Minibinder changes against a Bacillaceae transcriptional regulator

The target is a helix-turn-helix transcriptional regulator from Bacillaceae.

Target sequence: MYILMQYRKNERLIKLRKEKGLTQKNLADALNMNQSMISCVETGKKEFGKENKVKVANYFGVTVEYLFYERYMNETA

Starting binder: MSERERLRREVRELIRELRELVRDHPEVREFVERSIRRVRRRYSLRQQRRVLRRMLAVVREVNLEDFDEVRDIIRFILRRQ

Co-folded model of the target and the binder:
Amino acid sequence: MYILMQYRKNERLIKLRKEKGLTQKNLADALNMNQSMISCVETGKKEFGKENKVKVANYFGVTVEYLFYERYMNETA
Amino acid sequence: MSERERLRREVRELIRELRELVRDHPEVREFVERSIRRVRRRYSLRQQRRVLRRMLAVVREVNLEDFDEVRDIIRFILRRQ
Repeated sequence: MYILMQYRKNERLIKLRKEKGLTQKNLADALNMNQSMISCVETGKKEFGKENKVKVANYFGVTVEYLFYERYMNETA
Repeated sequence: MSERERLRREVRELIRELRELVRDHPEVREFVERSIRRVRRRYSLRQQRRVLRRMLAVVREVNLEDFDEVRDIIRFILRRQ
């Protein structure tokens, strides 16, 4: 399956982190998460569970919908 | 082949792929089947293709054991049509 091999970056998460001047490690430490998890989510290799989505969205002052659901409104292949 | 015939084939293929991916997750499967029925009844072929592609992305990326989240994201997608 062509699409099953494709990863979609979470561009909004990357942008929000960079706007705060944070490395992935800085963000992971602030949220008490593993840096590898932040990296995998940003590159699209993994997705946060709902509880962690809420935690991340609250940290940036945005909604779960804005950061994690609206990306599905853009079609892939 | 006409555009309409091409769209019908694309919609059928998307539906088949959705069904295959959720086959072993009964709660997600039942919800996806209801969603497919609603989409097919209420939307044009172009809208059906667009919505089904979005649903497919959800099913590929979200852990299917998390039925509540799969449902919430698909409801979000359907509400925005």

All structures and outcomes here are computed predictions, with no experimental confirmation.

Trial 1. E20R+E69H changes binder E20, which has no steady target contact, and E69 on helix 4, which forms a salt bridge with target K53. This binder is predicted to engage the target more tightly than the start and becomes the current lead. H69 hydrogen-bonds to target K53 and packs against Y7, E47 and Y69, while binder V62 and N63 gain contacts. Since R20 makes no lasting contact, histidine is the likelier contributor, though it is not tested alone.

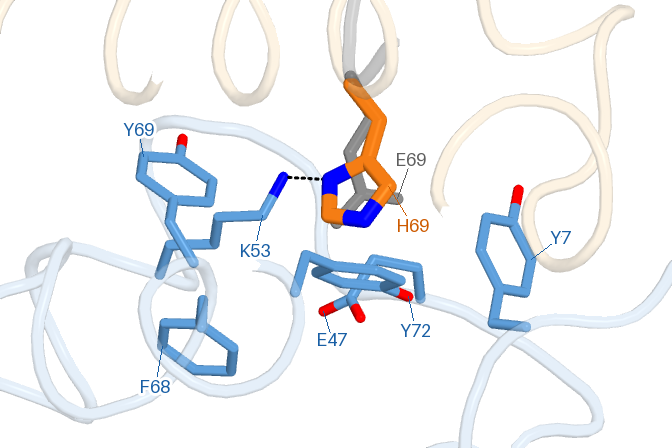
E69H among target Y7, E47, K53, Y69 and Y72, with the old binder overlaid on the new pose (old side chain gray, new orange, target blue). Throughout, dashed lines are the polar contacts of just the one model drawn; the text goes by what most predictions agree on, which may be fewer bonds.

Trial 2. E61R+I73L replaces E61 on helix 3, which pairs with target R8 and hydrogen-bonds to T76, and I73 on helix 4, which rests against target Y69 and Y72. The result is modelled as a far looser binder than the current lead. R61 pairs with target E75 but sits near the positive R8, L73 keeps the same partners, and several binder loop contacts disappear. Charge repulsion may contribute.

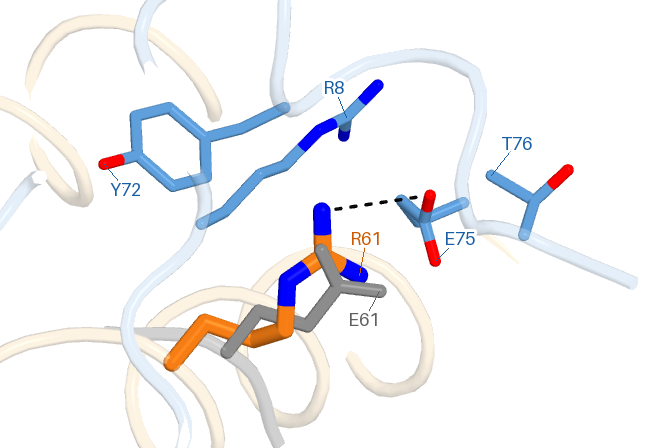
E61R beside target R8, Y72, E75 and T76.

Trial 3. V58Y+F76Y alters V58 on helix 3, which touches target Y72, and F76 on helix 4, which covers target E65, Y69, E70 and M73. Under these changes, predicted affinity drops sharply. Both tyrosines keep those partners, but binder V62 loses target Y7 and binder R71 nears the like-charged target K50. Position 58 gains far more bulk, so crowding there is plausible.

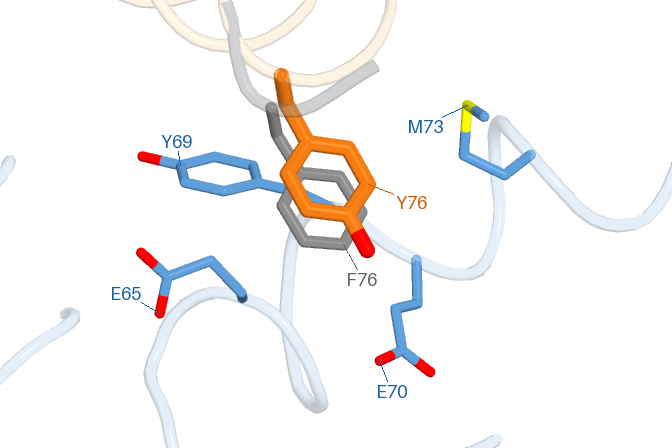
F76Y against target E65, Y69, E70 and M73.

Trial 4. A57E+I73R puts charges at A57 on helix 3, which grazes target R8, and at I73, which contacts target Y69 and Y72. Afterward, the binder is expected to hold on far more loosely than the current lead. No reliable pose emerges, so contacts cannot explain the result, though a long, charged arginine may fit poorly against the two tyrosines.

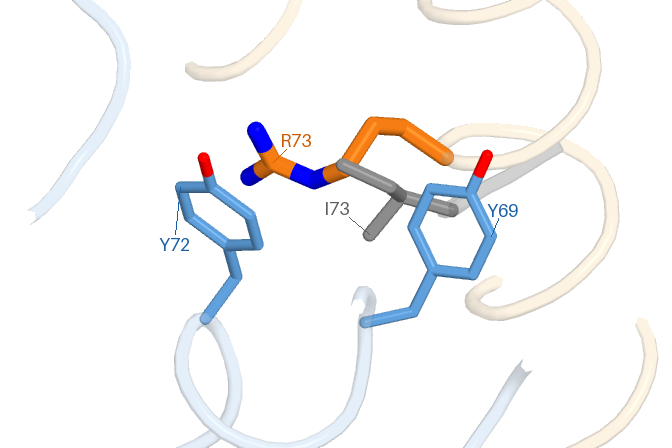
I73R with target Y69 and Y72.

Trial 5. R50Q+E61L changes R50 on helix 3, which only brushes target E75, and E61, the partner of target R8 and T76. Judged against the current lead, the pair confers greatly diminished predicted binding. Q50 has no steady contact, while L61 packs against target Y72 and makes a backbone hydrogen bond with Y7. These gains probably cannot replace the lost salt bridge.

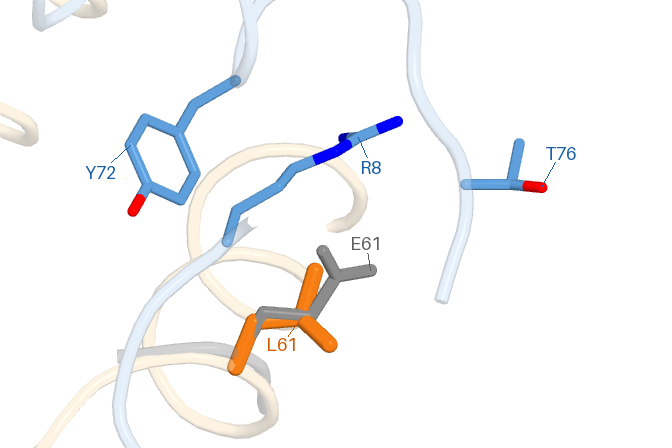
E61L near target R8, Y72 and T76.

Trial 6. N63D+D72E alters loop residue N63, which touches target M5, Y7 and the Q6 backbone, and D72 on helix 4, which pairs with target K50 and touches Y69. The binder bearing both is predicted to engage far less tightly than the current lead. D63 only skims target Y7, and E72 keeps target Y69 but loses the salt bridge. Either loss could matter.

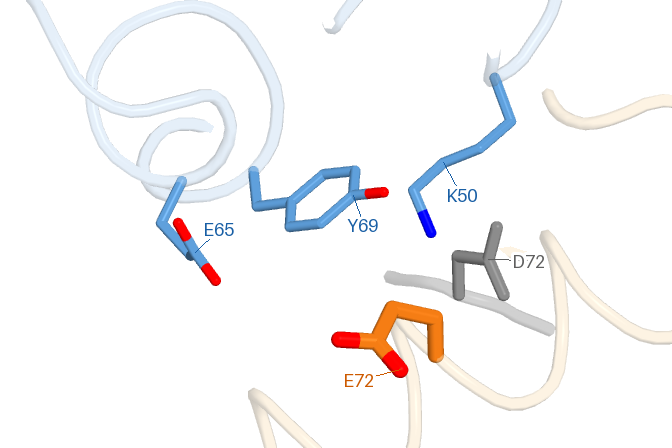
D72E with target K50, E65 and Y69.

Trial 7. R54H replaces a helix 3 arginine that lies against target M73 and hydrogen-bonds to its backbone. The modelled binder is about as tight as the current lead, which stays. H54 still touches target M73 and bonds to the N74 backbone instead, apparently an even trade.

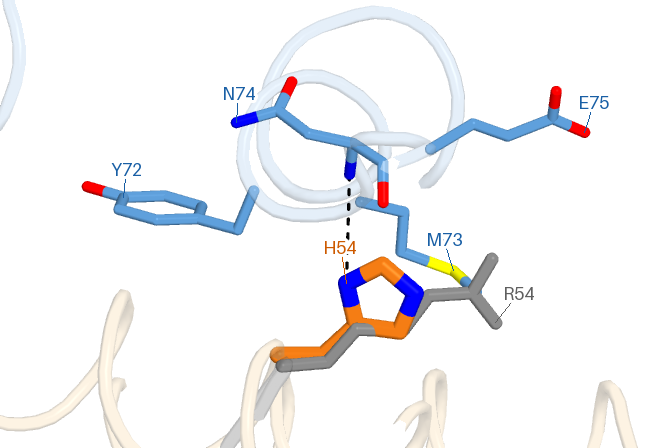
R54H alongside target Y72, M73, N74 and E75.

Trial 8. F76H+I77L changes F76, on the target patch of E65, Y69, E70 and M73, and its neighbor I77, which touches target M73. Computed affinity goes down. Both new residues keep those partners and binder D72 gains a hydrogen bond, but binder R54, V58 and V62 lose packing. A smaller, more polar ring or the differently branched leucine may shift how the binder sits.

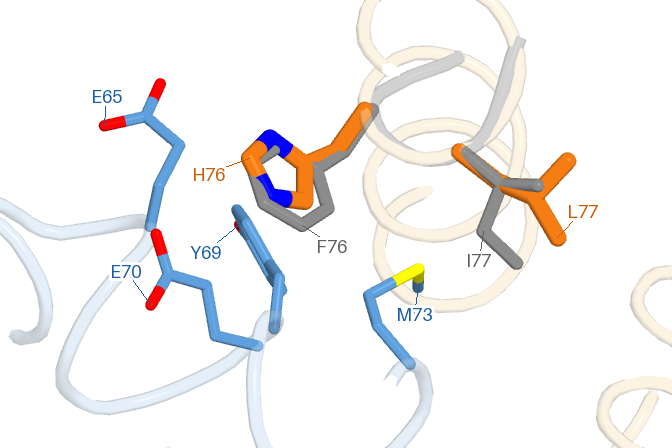
F76H+I77L against target E65, Y69, E70 and M73.

Trial 9. I73A shortens the side chain facing target Y69 and Y72. After this change, the binder is predicted to hold on more tightly and becomes the current lead. A73 still reaches both tyrosines, binder H69 gains a hydrogen bond to target Y72, and binder E61 adds packing against target R8. The small methyl group probably lets the surrounding surfaces settle closer together.

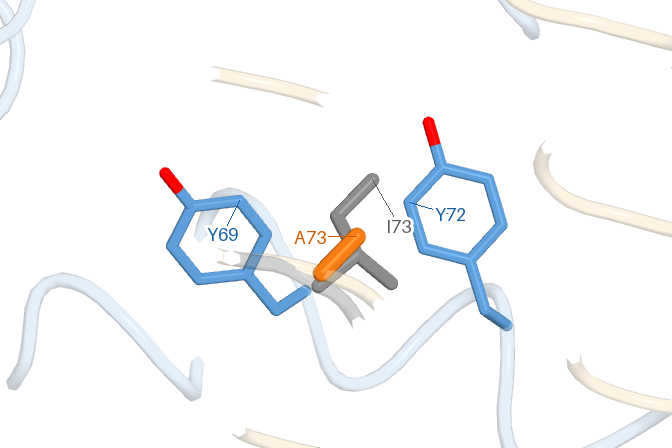
I73A facing target Y69 and Y72.

Trial 10. F76M swaps the ring on target E65, Y69, E70 and M73 for a flexible chain. Relative to the current lead, it confers diminished predicted binding. M76 has the same partners, and binder R80 even gains a salt bridge with target E65, so the contacts do not explain the decline. A rigid, flat ring may cover this patch better.

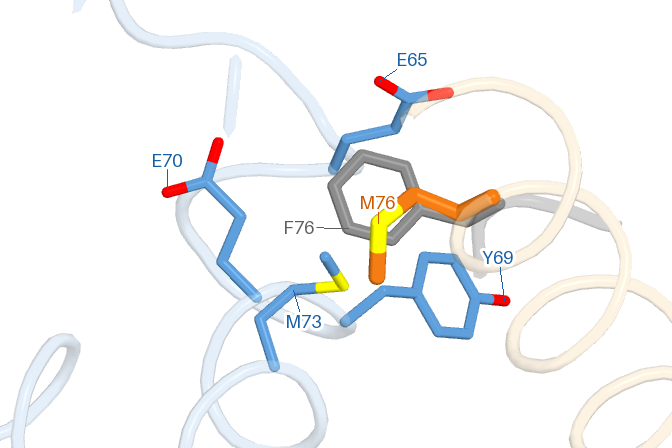
F76M with target E65, Y69, E70 and M73.

Trial 11. D72Y+A73R enlarges D72, which touches target Y69, and A73, which touches target Y69 and Y72. This binder is expected to engage far less tightly than the current lead. Its placement is too uncertain to assign contacts. Arginine at binder position 73 is shared with trial 4, suggesting a lack of room, although neither trial isolates it.

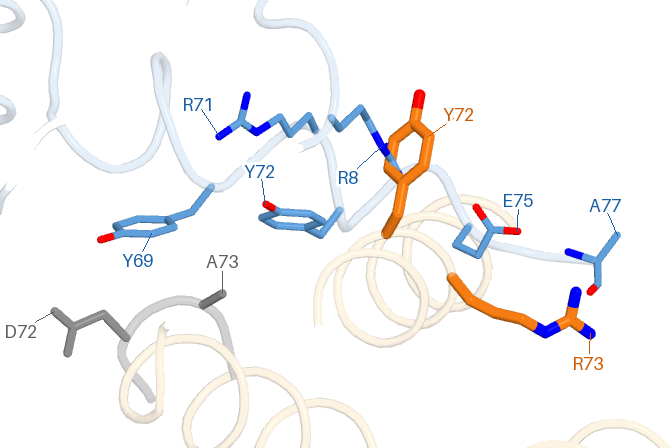
D72Y+A73R overlaid on the earlier design's pose, near target R8, Y69, R71 and Y72.

Trial 12. V62T+F76Y changes loop residue V62, packed against target Y7 and Y72, and F76, on target E65, Y69, E70 and M73. The result is modelled as a tighter binder and becomes the current lead. Y76 keeps the patch, while T62 makes only glancing contacts. Binder D66 and H69 leave target Y7, and binder N63 and D66 hydrogen-bond to the backbone of target K45 and E47, respectively. This loop rearrangement may supply the gain, but neither change is isolated. V58Y now looks the likelier problem in trial 3.

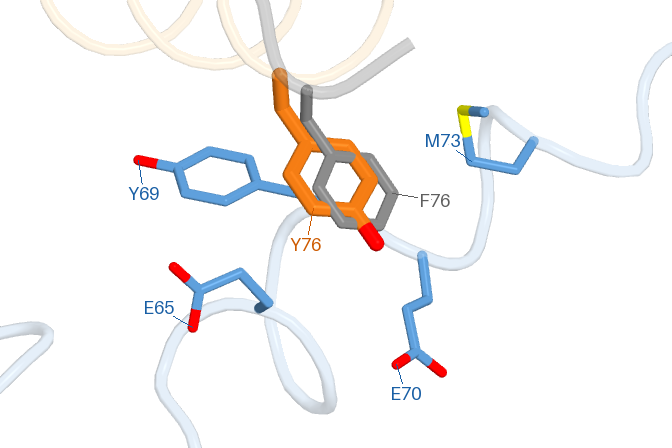
F76Y beside target E65, Y69, E70 and M73.

Trial 13. R20E+H69E reverses trial 1, changing R20, without steady contacts, and H69, which touches target E47 and Y69 and hydrogen-bonds to K53 and Y72. Predicted affinity falls steeply. E20 makes no lasting contact. E69 regains its salt bridge with target K53 but lies near the negative E47, and the loop's new backbone bonds vanish. Repulsion plausibly outweighs the restored pairing.

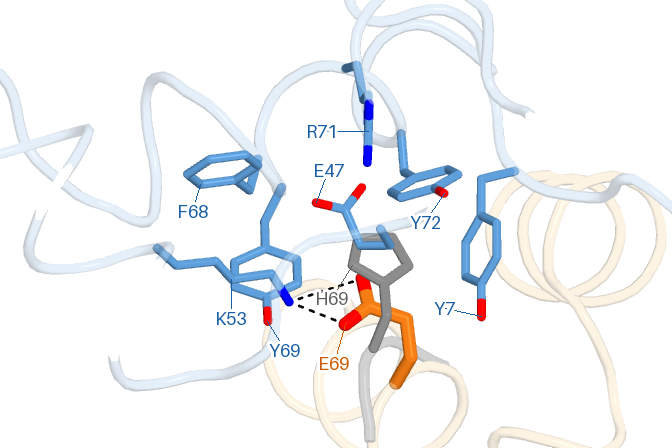
H69E among target Y7, E47, K53, Y69 and Y72.

Trial 14. V59I+R80M alters V59 on helix 3, which has no regular target partner, and R80 on helix 4, which leans on target M73. The binder is expected to hold on about as tightly as the current lead, which stays. I59 gains no contact and M80 keeps target M73, suggesting that charge at position 80 is dispensable. Elsewhere, binder R79 pairs with target E65 while binder D66 loses target K46.

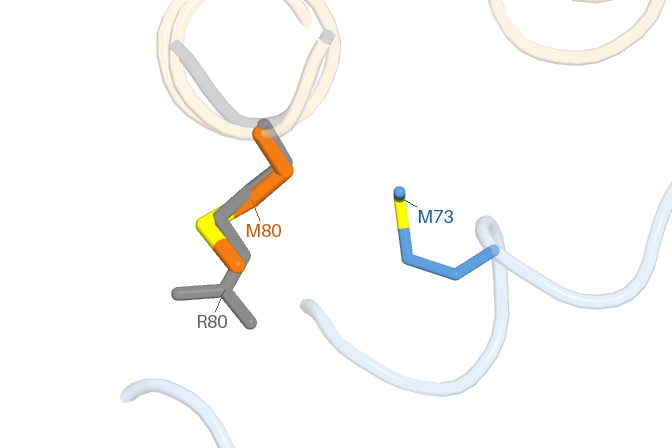
R80M next to target M73.

Trial 15. V58K+D66E changes V58, against target Y72, and loop residue D66, which touches target K46 and E47 and bonds to the latter's backbone. Judged against the current lead, the pair confers much weaker predicted binding. With no dependable pose, the cause is unclear. Lysine may suit the valine's nonpolar site poorly, or the longer acid may disrupt the loop.

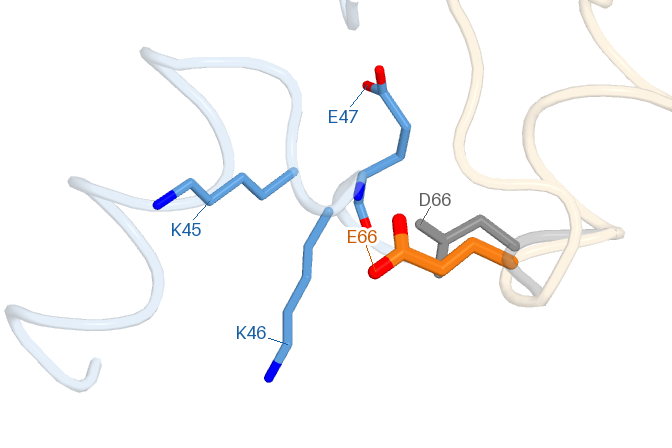
D66E overlaid on the earlier design's pose, with target K45, K46 and E47.

Trial 16. E61V+Y76V replaces E61, which holds target R8 by salt bridge, packing and a backbone bond, and Y76, on target E65, Y69, E70 and M73. This binder is predicted to engage far less tightly than the current lead. V61 has only a backbone bond to target Y7, V76 misses target E70 and M73, and binder R53 and A57 lose the target's tail. Both the missing charge and the reduced coverage could contribute.

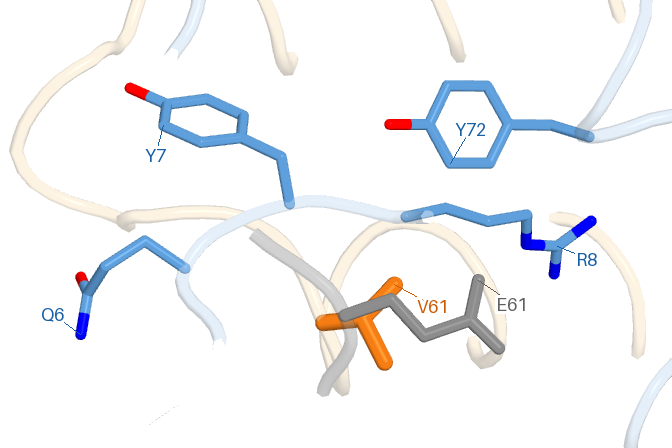
E61V near target Q6, Y7, R8 and Y72.

Trial 17. D72N+Y76Q puts amides in place of D72, on target Y69, and Y76, on target E65, Y69, E70 and M73. The result is modelled as a far looser binder than the current lead. Both keep their partners, and N72 and Q76 add hydrogen bonds to target Y69 and E70, respectively, but binder R53 and A57 again lose the tail. The added bonds may be a poor substitute for aromatic packing.

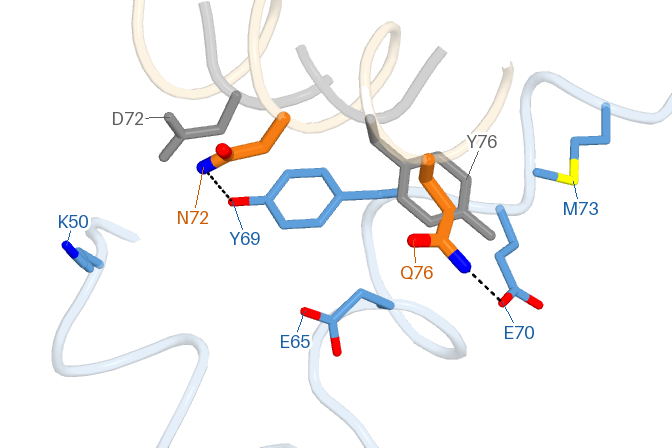
D72N+Y76Q with target K50, E65, Y69, E70 and M73.

The best design is the lead from trial 12. It carries E20R+V62T+E69H+I73A+F76Y and is predicted to bind far more tightly than the start, with a confidently modelled interface.

Final binder: MSERERLRREVRELIRELRRLVRDHPEVREFVERSIRRVRRRYSLRQQRRVLRRMLAVVRETNLEDFDHVRDAIRYILRRQ

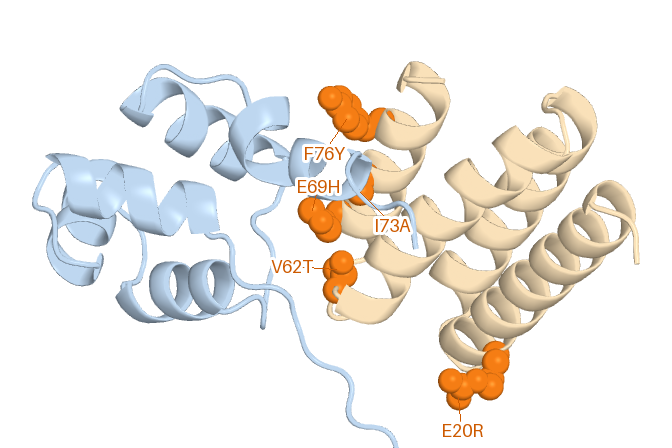
The final complex, with the target pale blue, the binder pale orange and side chains that differ from the start as orange spheres.

The predictions favor a binder whose helices 3 and 4 cover target Y69, Y72 and M73, with V58, A73, Y76 and I77 supplying much of the packing. The clearest evidence comes from single changes: binder position 73 prefers small alanine to isoleucine, and position 76 prefers phenylalanine to methionine. Tyrosine also serves at 76.

Paired changes suggest further preferences: an acid at binder position 61 for target R8, histidine at 69 near target E47 and K53, and a loop with T62, N63 and D66 that can reach the target backbone. Binder positions 54 and 80 tolerate histidine and methionine, respectively.

The predictions disfavor arginine at 73, bulky or charged residues at 58, loss of the acid at 61, an acid at 69, and smaller or nonaromatic residues at 76, though most of these are seen only alongside another change.